Q: The target is Enhancer of rudimentary homolog, from a flowering plant.

Target sequence: MANNKHTIILMQPTPNRMTRTFMDYGSIGQAMEALCAMYEKKLRDVNPTVQNLTYDISDLFNFIDGLADLSALVYDYTIQAYLPCDRQWIKTKLHRHIRCLARDHGRLY

Starting minibinder: MEIDEWVVYVPQGDRLLLIVLVRVRDGGRTRELYIFAKPDDTATVVEVLDDGRLRVYRVPFPRR

A model of the two together, with the target as the first chain:
């Protein structure tokens, strides 16, 4: 069986419920990459002249903690439904994702 | 007692997956129900309990 789990991100960026949105991805890794890309886009928008983006994992986590609501739904074949995953679970997966990117890219500067 | 509902339609090929998230806050206790509607007039419910346990069950989905 393929190990790609359909992953839905439920997000409310501000306290206003009208800002609720969702995104879905074919895997947990794709979802984590998308969350990183979202933060990186925010950094580029604020710092448009920076050639090489760098950030601490704690800065990413502060961005995540600043969202009014955030959760994930990850498909699980054994229950034929999505397992709800909270913000802390997402932060753990983001940490692992960034570590994997560093290993795979042979350390970028 | 506060109740929050979030209804999401997620495209799945040529179908729409309907997800209803219901959060109930009552005196500091929080319950979350995730309702995943199916084409056969049932839904799978995943309930998150106060102690973190998950209950998974199937219910009639009363859209008929």
């Amino acid at each position: 069986m393929a190990n790609n789990k359909h992953t839905i991100i439920l997000m409310q960026p501000t306290p206003n419920r009208m800002t609720r949105t969702f995104m879905d991805y074919g895997s947990i890794g794709q979802a984590m990459e998308a969350l990183c890309a979202m933060y990186e886009k925010k950094l580029r928008d604020v710092n448009p002249t920076v050639q090489n983006l760098t950030y601490d994992i704690s800065d990413l986590f502060n961005f995540i903690d600043g969202l009014a609501d955030l959760s994930a739904l990850v498909y699980d074949y054994t229950i034929q439904a999505y397992l709800p995953c909270d913000r802390q679970w997402i932060k753990t997966k983001l940490h692992r994702h960034i570590r994997c990117l560093a290993r795979d890219h042979g350390r970028l500067y | 007692m506060e109740i929050d509902e979030w209804v999401v339609y997620v495209p799945q090929g040529d179908r729409l997956l309907l997800i209803v998230l219901v959060r109930v806050r009552d005196g500091g206790r929080t319950r979350e129900l995730y309702i995943f509607a199916k084409p056969d007039d049932t839904a799978t419910v995943v309930e998150v309990l106060d102690d973190g346990r998950l209950r998974v069950y199937r219910v009639p989905f009363p859209r008929r």

A: All structures and binding effects here are computed predictions, not experimental measurements.

Q: What does I19V+L21Y do to the binder?

A: The candidate is predicted to bind far more weakly. On the binder's second strand, Ile19 rests against target Leu73, while Leu21 only grazes target Leu10. With the mutations, no reliable complex emerges. Valine may shorten a useful hydrophobic contact, or tyrosine may be too bulky.

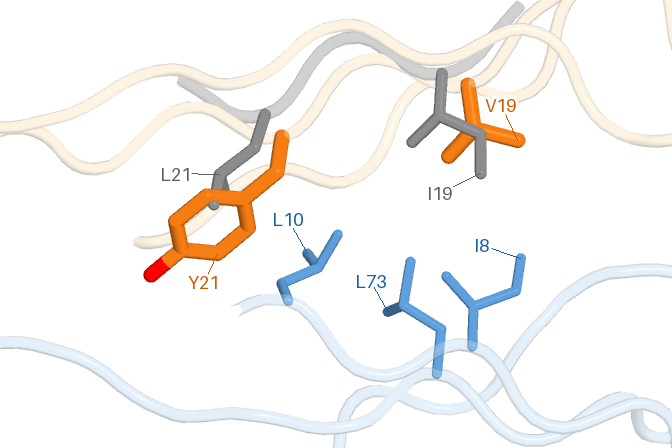
I19V+L21Y is overlaid on the parent's pose near target Ile8, Leu10 and Leu73, with old side chains gray, new ones orange and target residues blue. The close-ups each come from a single predicted structure, whose polar contacts are dashed; the text goes by what most predictions agree on, which may be fewer bonds.

Q: And Y34D+V56M?

A: The predicted effect is strongly negative, and the binder's placement becomes uncertain. In the parent sequence, binder Tyr34 lies against target Leu73 and Pro84, and binder Val56 against target Ile79. Putting a small, charged aspartate on that nonpolar patch is a plausible cause, though methionine could contribute.

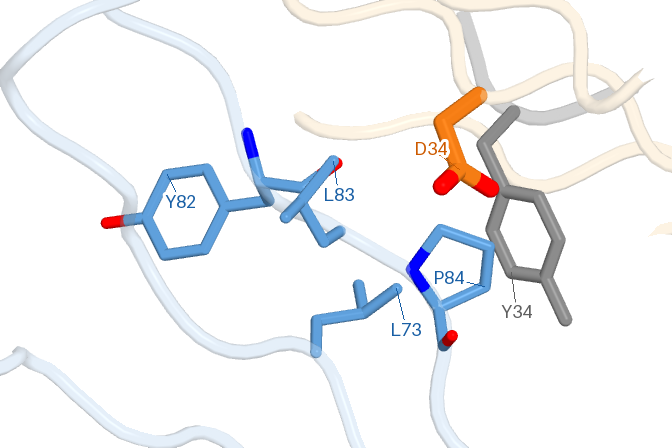
Y34D is shown with target Leu73, Tyr82, Leu83 and Pro84.

Q: How does V10L+R23Y fare?

A: It is expected to be a much weaker binder, with no dependable pose. The parent's Val10 touches target Phe22 and Asp24, and its Arg23 forms a salt bridge with target Asp69. Tyrosine cannot supply that charge, and leucine may fit the first strand less well than valine.

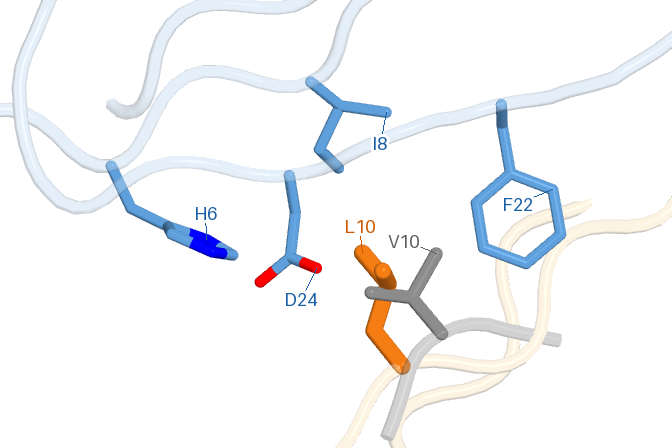
V10L is shown with target His6, Ile8, Phe22 and Asp24.

Q: What about V46I+R53E?

A: The modelled interface deteriorates. Binder residue 46 meets target Pro84 as either valine or isoleucine, and residue 53 has no lasting contact with the target in either form. The contacts leave this loss unexplained.

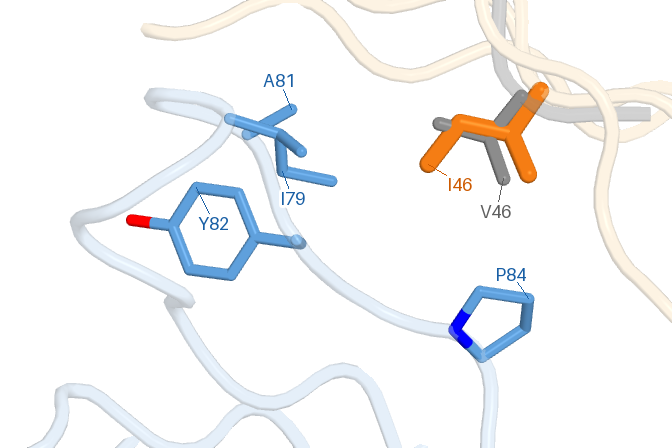
V46I is shown with target Ile79, Ala81, Tyr82 and Pro84.

Q: What happens with Q12H?

A: It is predicted to be tolerated, with essentially no change. Binder Gln12 hydrogen-bonds to target His6, whereas histidine packs against it, apparently an even trade. Binder Trp6 also exchanges target Met11 for Thr21. The mutation is not kept.

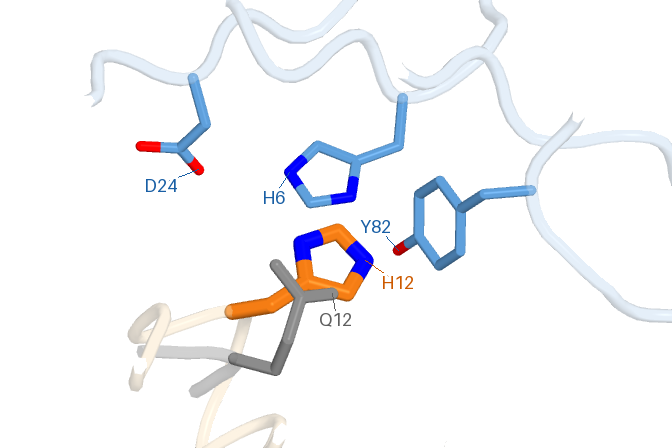
Q12H is shown with target His6, Asp24 and Tyr82.

Q: And D4Y+R23K?

A: This candidate is predicted to bind more weakly. Binder Asp4 makes salt bridges with target Arg17 and Arg20. Tyrosine lies against both and hydrogen-bonds to Arg20, but has no negative charge. Binder Lys23 preserves the bridge to target Asp69, so the lost charge at position 4 is the likelier cause, though it is not isolated.

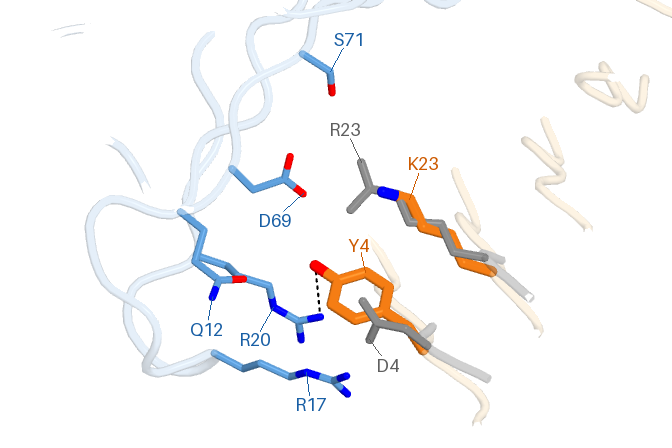
D4Y+R23K is shown with target Gln12, Arg17, Arg20, Asp69 and Ser71.

Q: What does V56G do?

A: The mutation is predicted to be damaging. Val56, on the binder's fifth strand, leans on target Ile79, and glycine has no side chain to maintain that contact. Its flexibility may also loosen the strand.

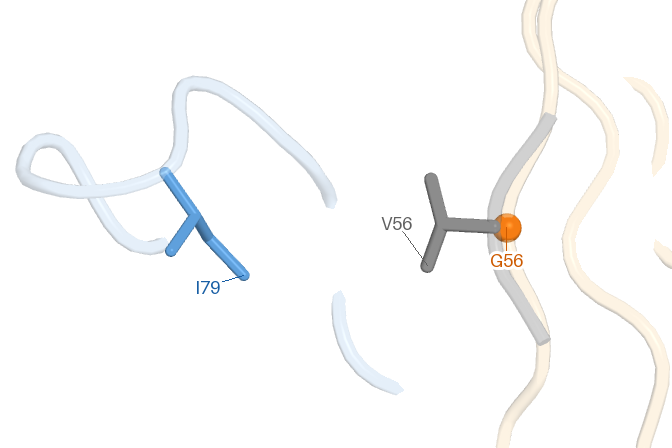
V56G is shown with target Ile79.

Q: How about V10R+T42S?

A: Predicted binding is far weaker, and the model cannot place the binder convincingly. Binder Thr42 has no stable contact to lose, while Val10 sits against target Phe22 and Asp24. Arginine might pair with the aspartate, but as with leucine earlier, a longer side chain may not fit. Neither substitution at position 10 appears alone.

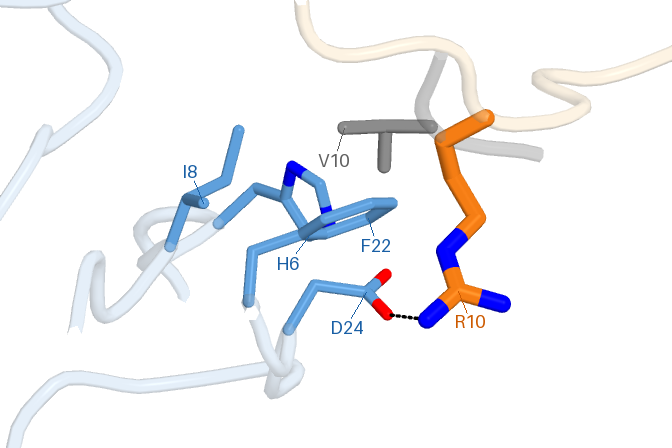
V10R is shown with target His6, Ile8, Phe22 and Asp24.

Q: What comes of V8I+Q12H?

A: The modelled interface improves. Binder Ile8 stays against target Phe22, as valine does, and binder His12 again replaces a hydrogen bond to target His6 with packing. Since Q12H alone is neutral, V8I probably supplies the gain, perhaps because its extra methyl group covers the aromatic ring better. This candidate becomes the parent sequence.

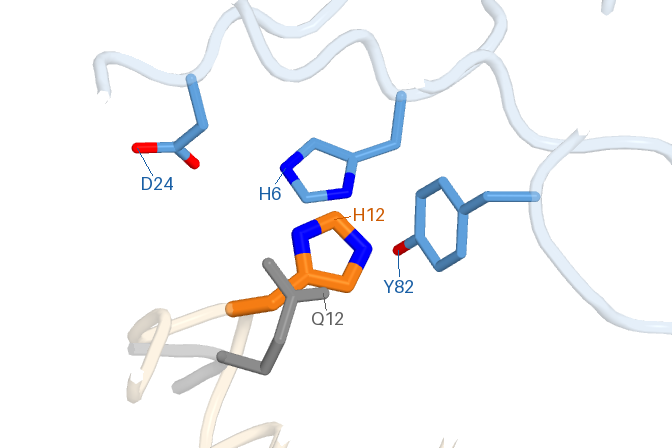
Q12H is shown with target His6, Asp24 and Tyr82.

Q: And L17F+I19F?

A: These mutations are predicted to be severely damaging. The parent's Leu17 contacts target Tyr82 and its Ile19 contacts target Leu73, but the variant has no credible bound arrangement. Two rigid rings on neighboring sites of one strand may overcrowd the interface despite being hydrophobic.

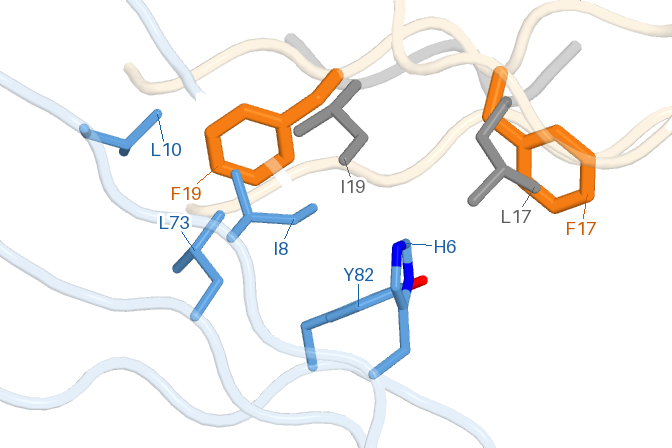
L17F+I19F is shown with target His6, Ile8, Leu10, Leu73 and Tyr82.

Q: What is the outcome for I19P+F36M?

A: It is expected to be a far weaker binder, and its pose is unresolved. In the parent sequence, Ile19 meets target Leu73, and Phe36 spans target Leu73, Ala81 and Tyr82. Proline removes a backbone hydrogen-bond donor and may disrupt the second strand, while methionine gives up a broad, flat surface. Either could be responsible.

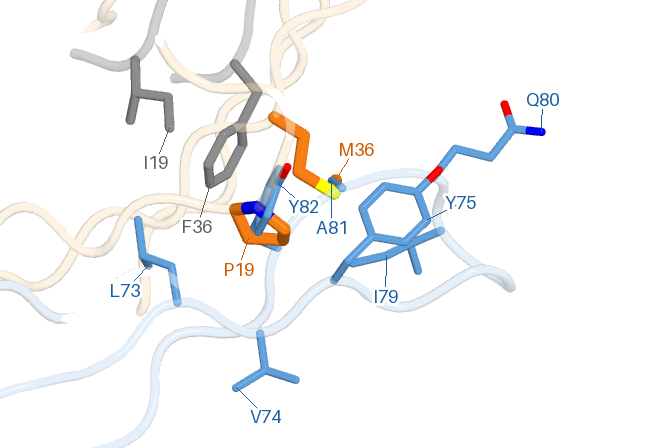
I19P+F36M is overlaid on the parent's pose near target Leu73, Val74, Tyr75, Ile79, Gln80, Ala81 and Tyr82.

Q: How does P11F+L54P do?

A: The predicted effect is negative. Binder residue 11 goes from brushing target Asp24 to making a backbone hydrogen bond with target His6. However, binder Leu54's contact with target Pro84 disappears, and the new proline hardly reaches target Leu83. Binder Lys38 also loses its hydrogen bond to the backbone of target Gln80. Proline may be distorting this side of the sheet.

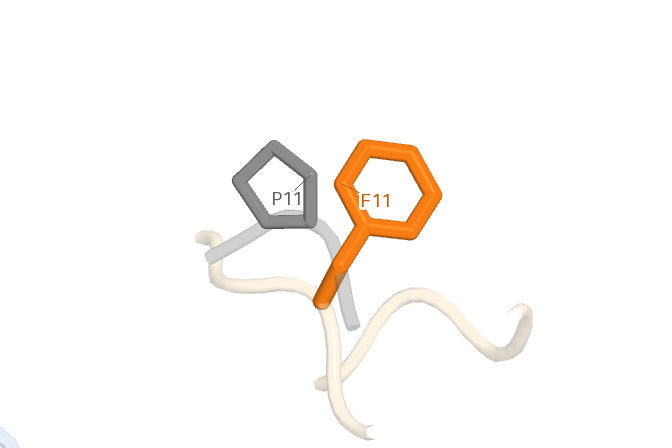
P11F is shown with no target residue close enough to draw.

Q: What about L18R+L54R?

A: The candidate is predicted to bind more tightly. Where binder Leu54 simply rests on target Pro84, arginine lies along target Leu83 and hydrogen-bonds to the Pro84 backbone. Its long chain and polar tip seem suited to doing both. Binder residue 18 makes no sustained contact before or after, which points to L54R without isolating it. Both mutations join the parent sequence.

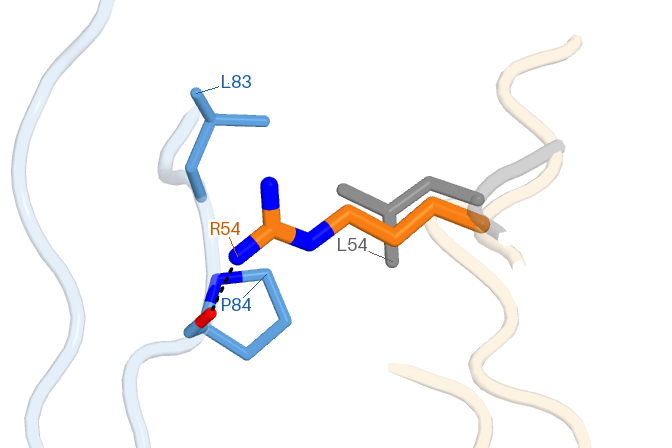
L54R is shown with target Leu83 and Pro84.

Q: And D4E+T44M?

A: The modelled interface deteriorates sharply. Binder Asp4 bridges to target Arg20 in this parent, and glutamate bridges to both Arg17 and Arg20. Binder residue 44 touches target Ala81 as either threonine or methionine. No lost contact accounts for the drop, although either longer side chain might introduce strain.

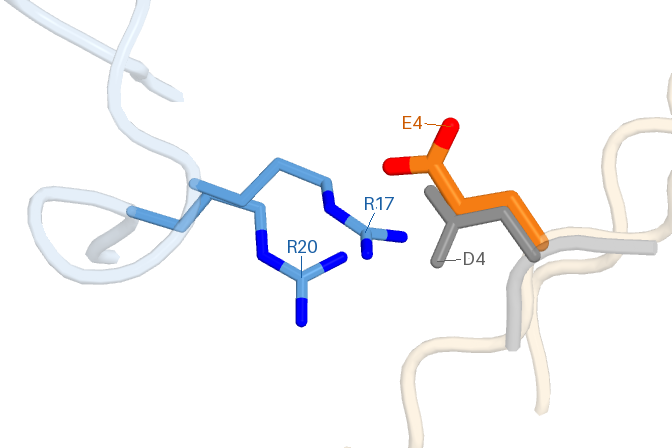
D4E is shown with target Arg17 and Arg20.

Q: What does A37P do?

A: It is predicted to be advantageous. Residue 37, on the binder's third strand, has no persistent target contact as alanine or proline. Elsewhere, binder His12 shifts from target Tyr75 to His6, and binder Trp6 leaves target Phe22, which does not clearly explain a gain. Proline may stiffen the backbone between Phe36 and Lys38, two binder residues at the interface. It is carried into the parent sequence.

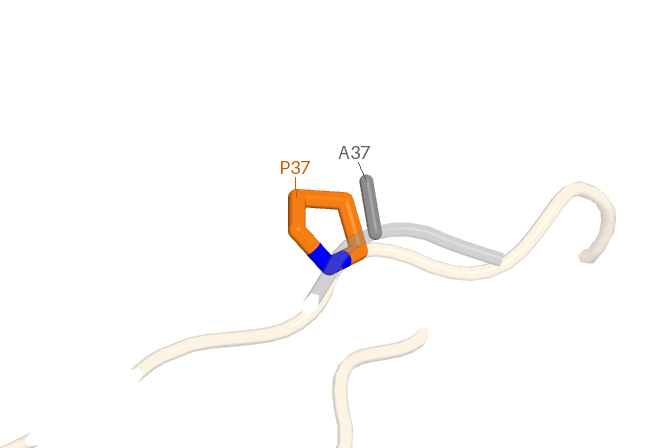
A37P is shown with no target residue close enough to draw.

Q: How does L17T fare?

A: Weaker binding is predicted. Binder Leu17 lies against target Tyr82, but the shorter, more polar threonine loses touch with the target. Binder Ile19 picks up Tyr82, apparently without making up for the leucine.

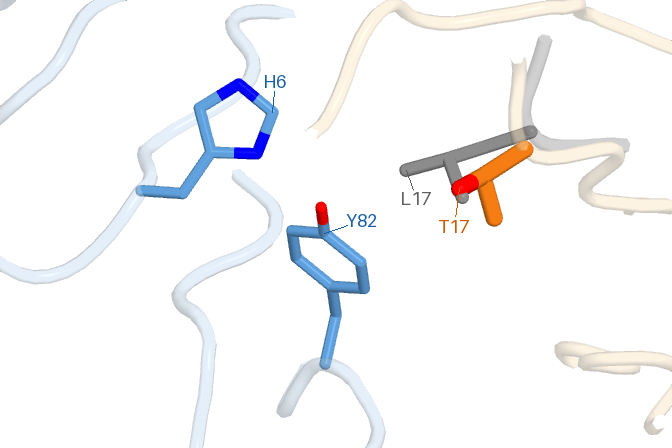
L17T is shown with target His6 and Tyr82.

Q: What happens with K38L+V46I?

A: This is expected to be a weaker binder. Binder Lys38 hydrogen-bonds to the backbone of target Gln80, which leucine's side chain cannot do. Binder Ile46 keeps target Pro84 and adds Leu83, but binder Arg54 loses Leu83, suggesting competition for space. Both candidates containing V46I fall behind, though each carries another mutation.

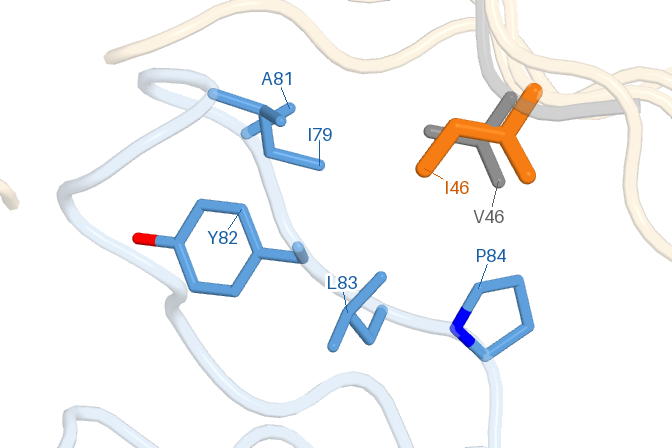
V46I is shown with target Ile79, Ala81, Tyr82, Leu83 and Pro84.

Q: And I8V+R54E?

A: The predicted effect is markedly negative. Binder Val8 still meets target Phe22 but undoes the likely benefit of isoleucine. Binder Glu54 only skims target Leu83 and Pro84, and its carboxylate cannot donate arginine's hydrogen bond to the backbone. Binder Val48 loses target Pro84 as well. Both mutations may contribute.

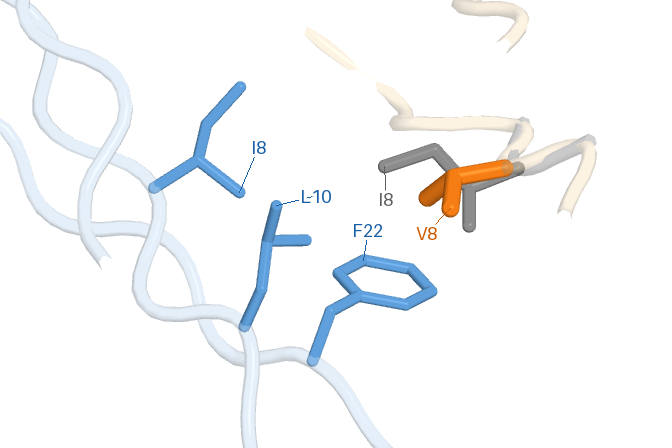
I8V is shown with target Ile8, Leu10 and Phe22.

Q: Which design is best overall?

A: The one carrying V8I+Q12H+L18R+A37P+L54R. It is predicted to bind far more tightly than the starting design, with a confidently modelled interface.

Final sequence: MEIDEWVIYVPHGDRLLRIVLVRVRDGGRTRELYIFPKPDDTATVVEVLDDGRRRVYRVPFPRR

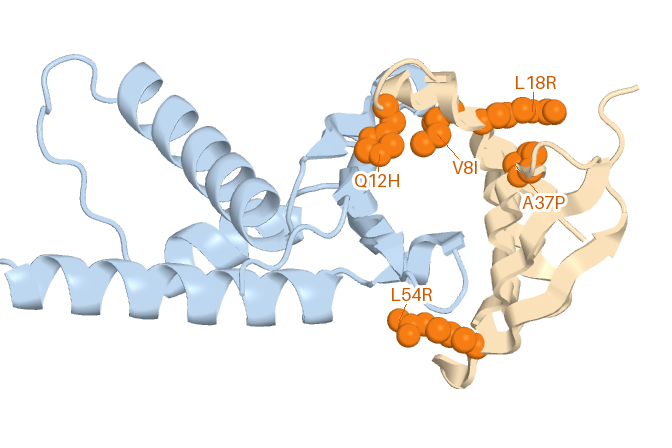
The final complex has the target in pale blue, the binder in pale orange and the side chains changed from the start as orange spheres.

Q: What does this target want from a binder?

A: The predictions favor a sheet presenting closely fitted hydrophobic side chains. On the binder, that means Ile8 and Val10 against target Phe22, Leu17 against target Tyr82, Ile19 against target Leu73, and Val56 against target Ile79. Aromatic Tyr34 and Phe36 cover target Leu73, Ala81, Tyr82 and Pro84, supported by the binder's compact Thr44, Val46 and Val48. Binder Trp6 covers target Leu10, Arg20 and Thr21.

Around this core, the predictions favor binder Asp4 facing target Arg17 and Arg20, and a positive charge at binder position 23 facing target Asp69. Long hydrogen-bond donors, binder Lys38 and Arg54, reach the target backbone at Gln80 and Pro84. Proline helps at binder position 37, and position 12 accepts glutamine or histidine.

The clearest things to avoid are shrinking binder Leu17 or Val56 into threonine or glycine, respectively. Paired mutations also argue, less directly, against extra bulk at binder positions 10, 17, 19, 44 and 46, proline at 19 or 54, and acidic residues at 34 or 54.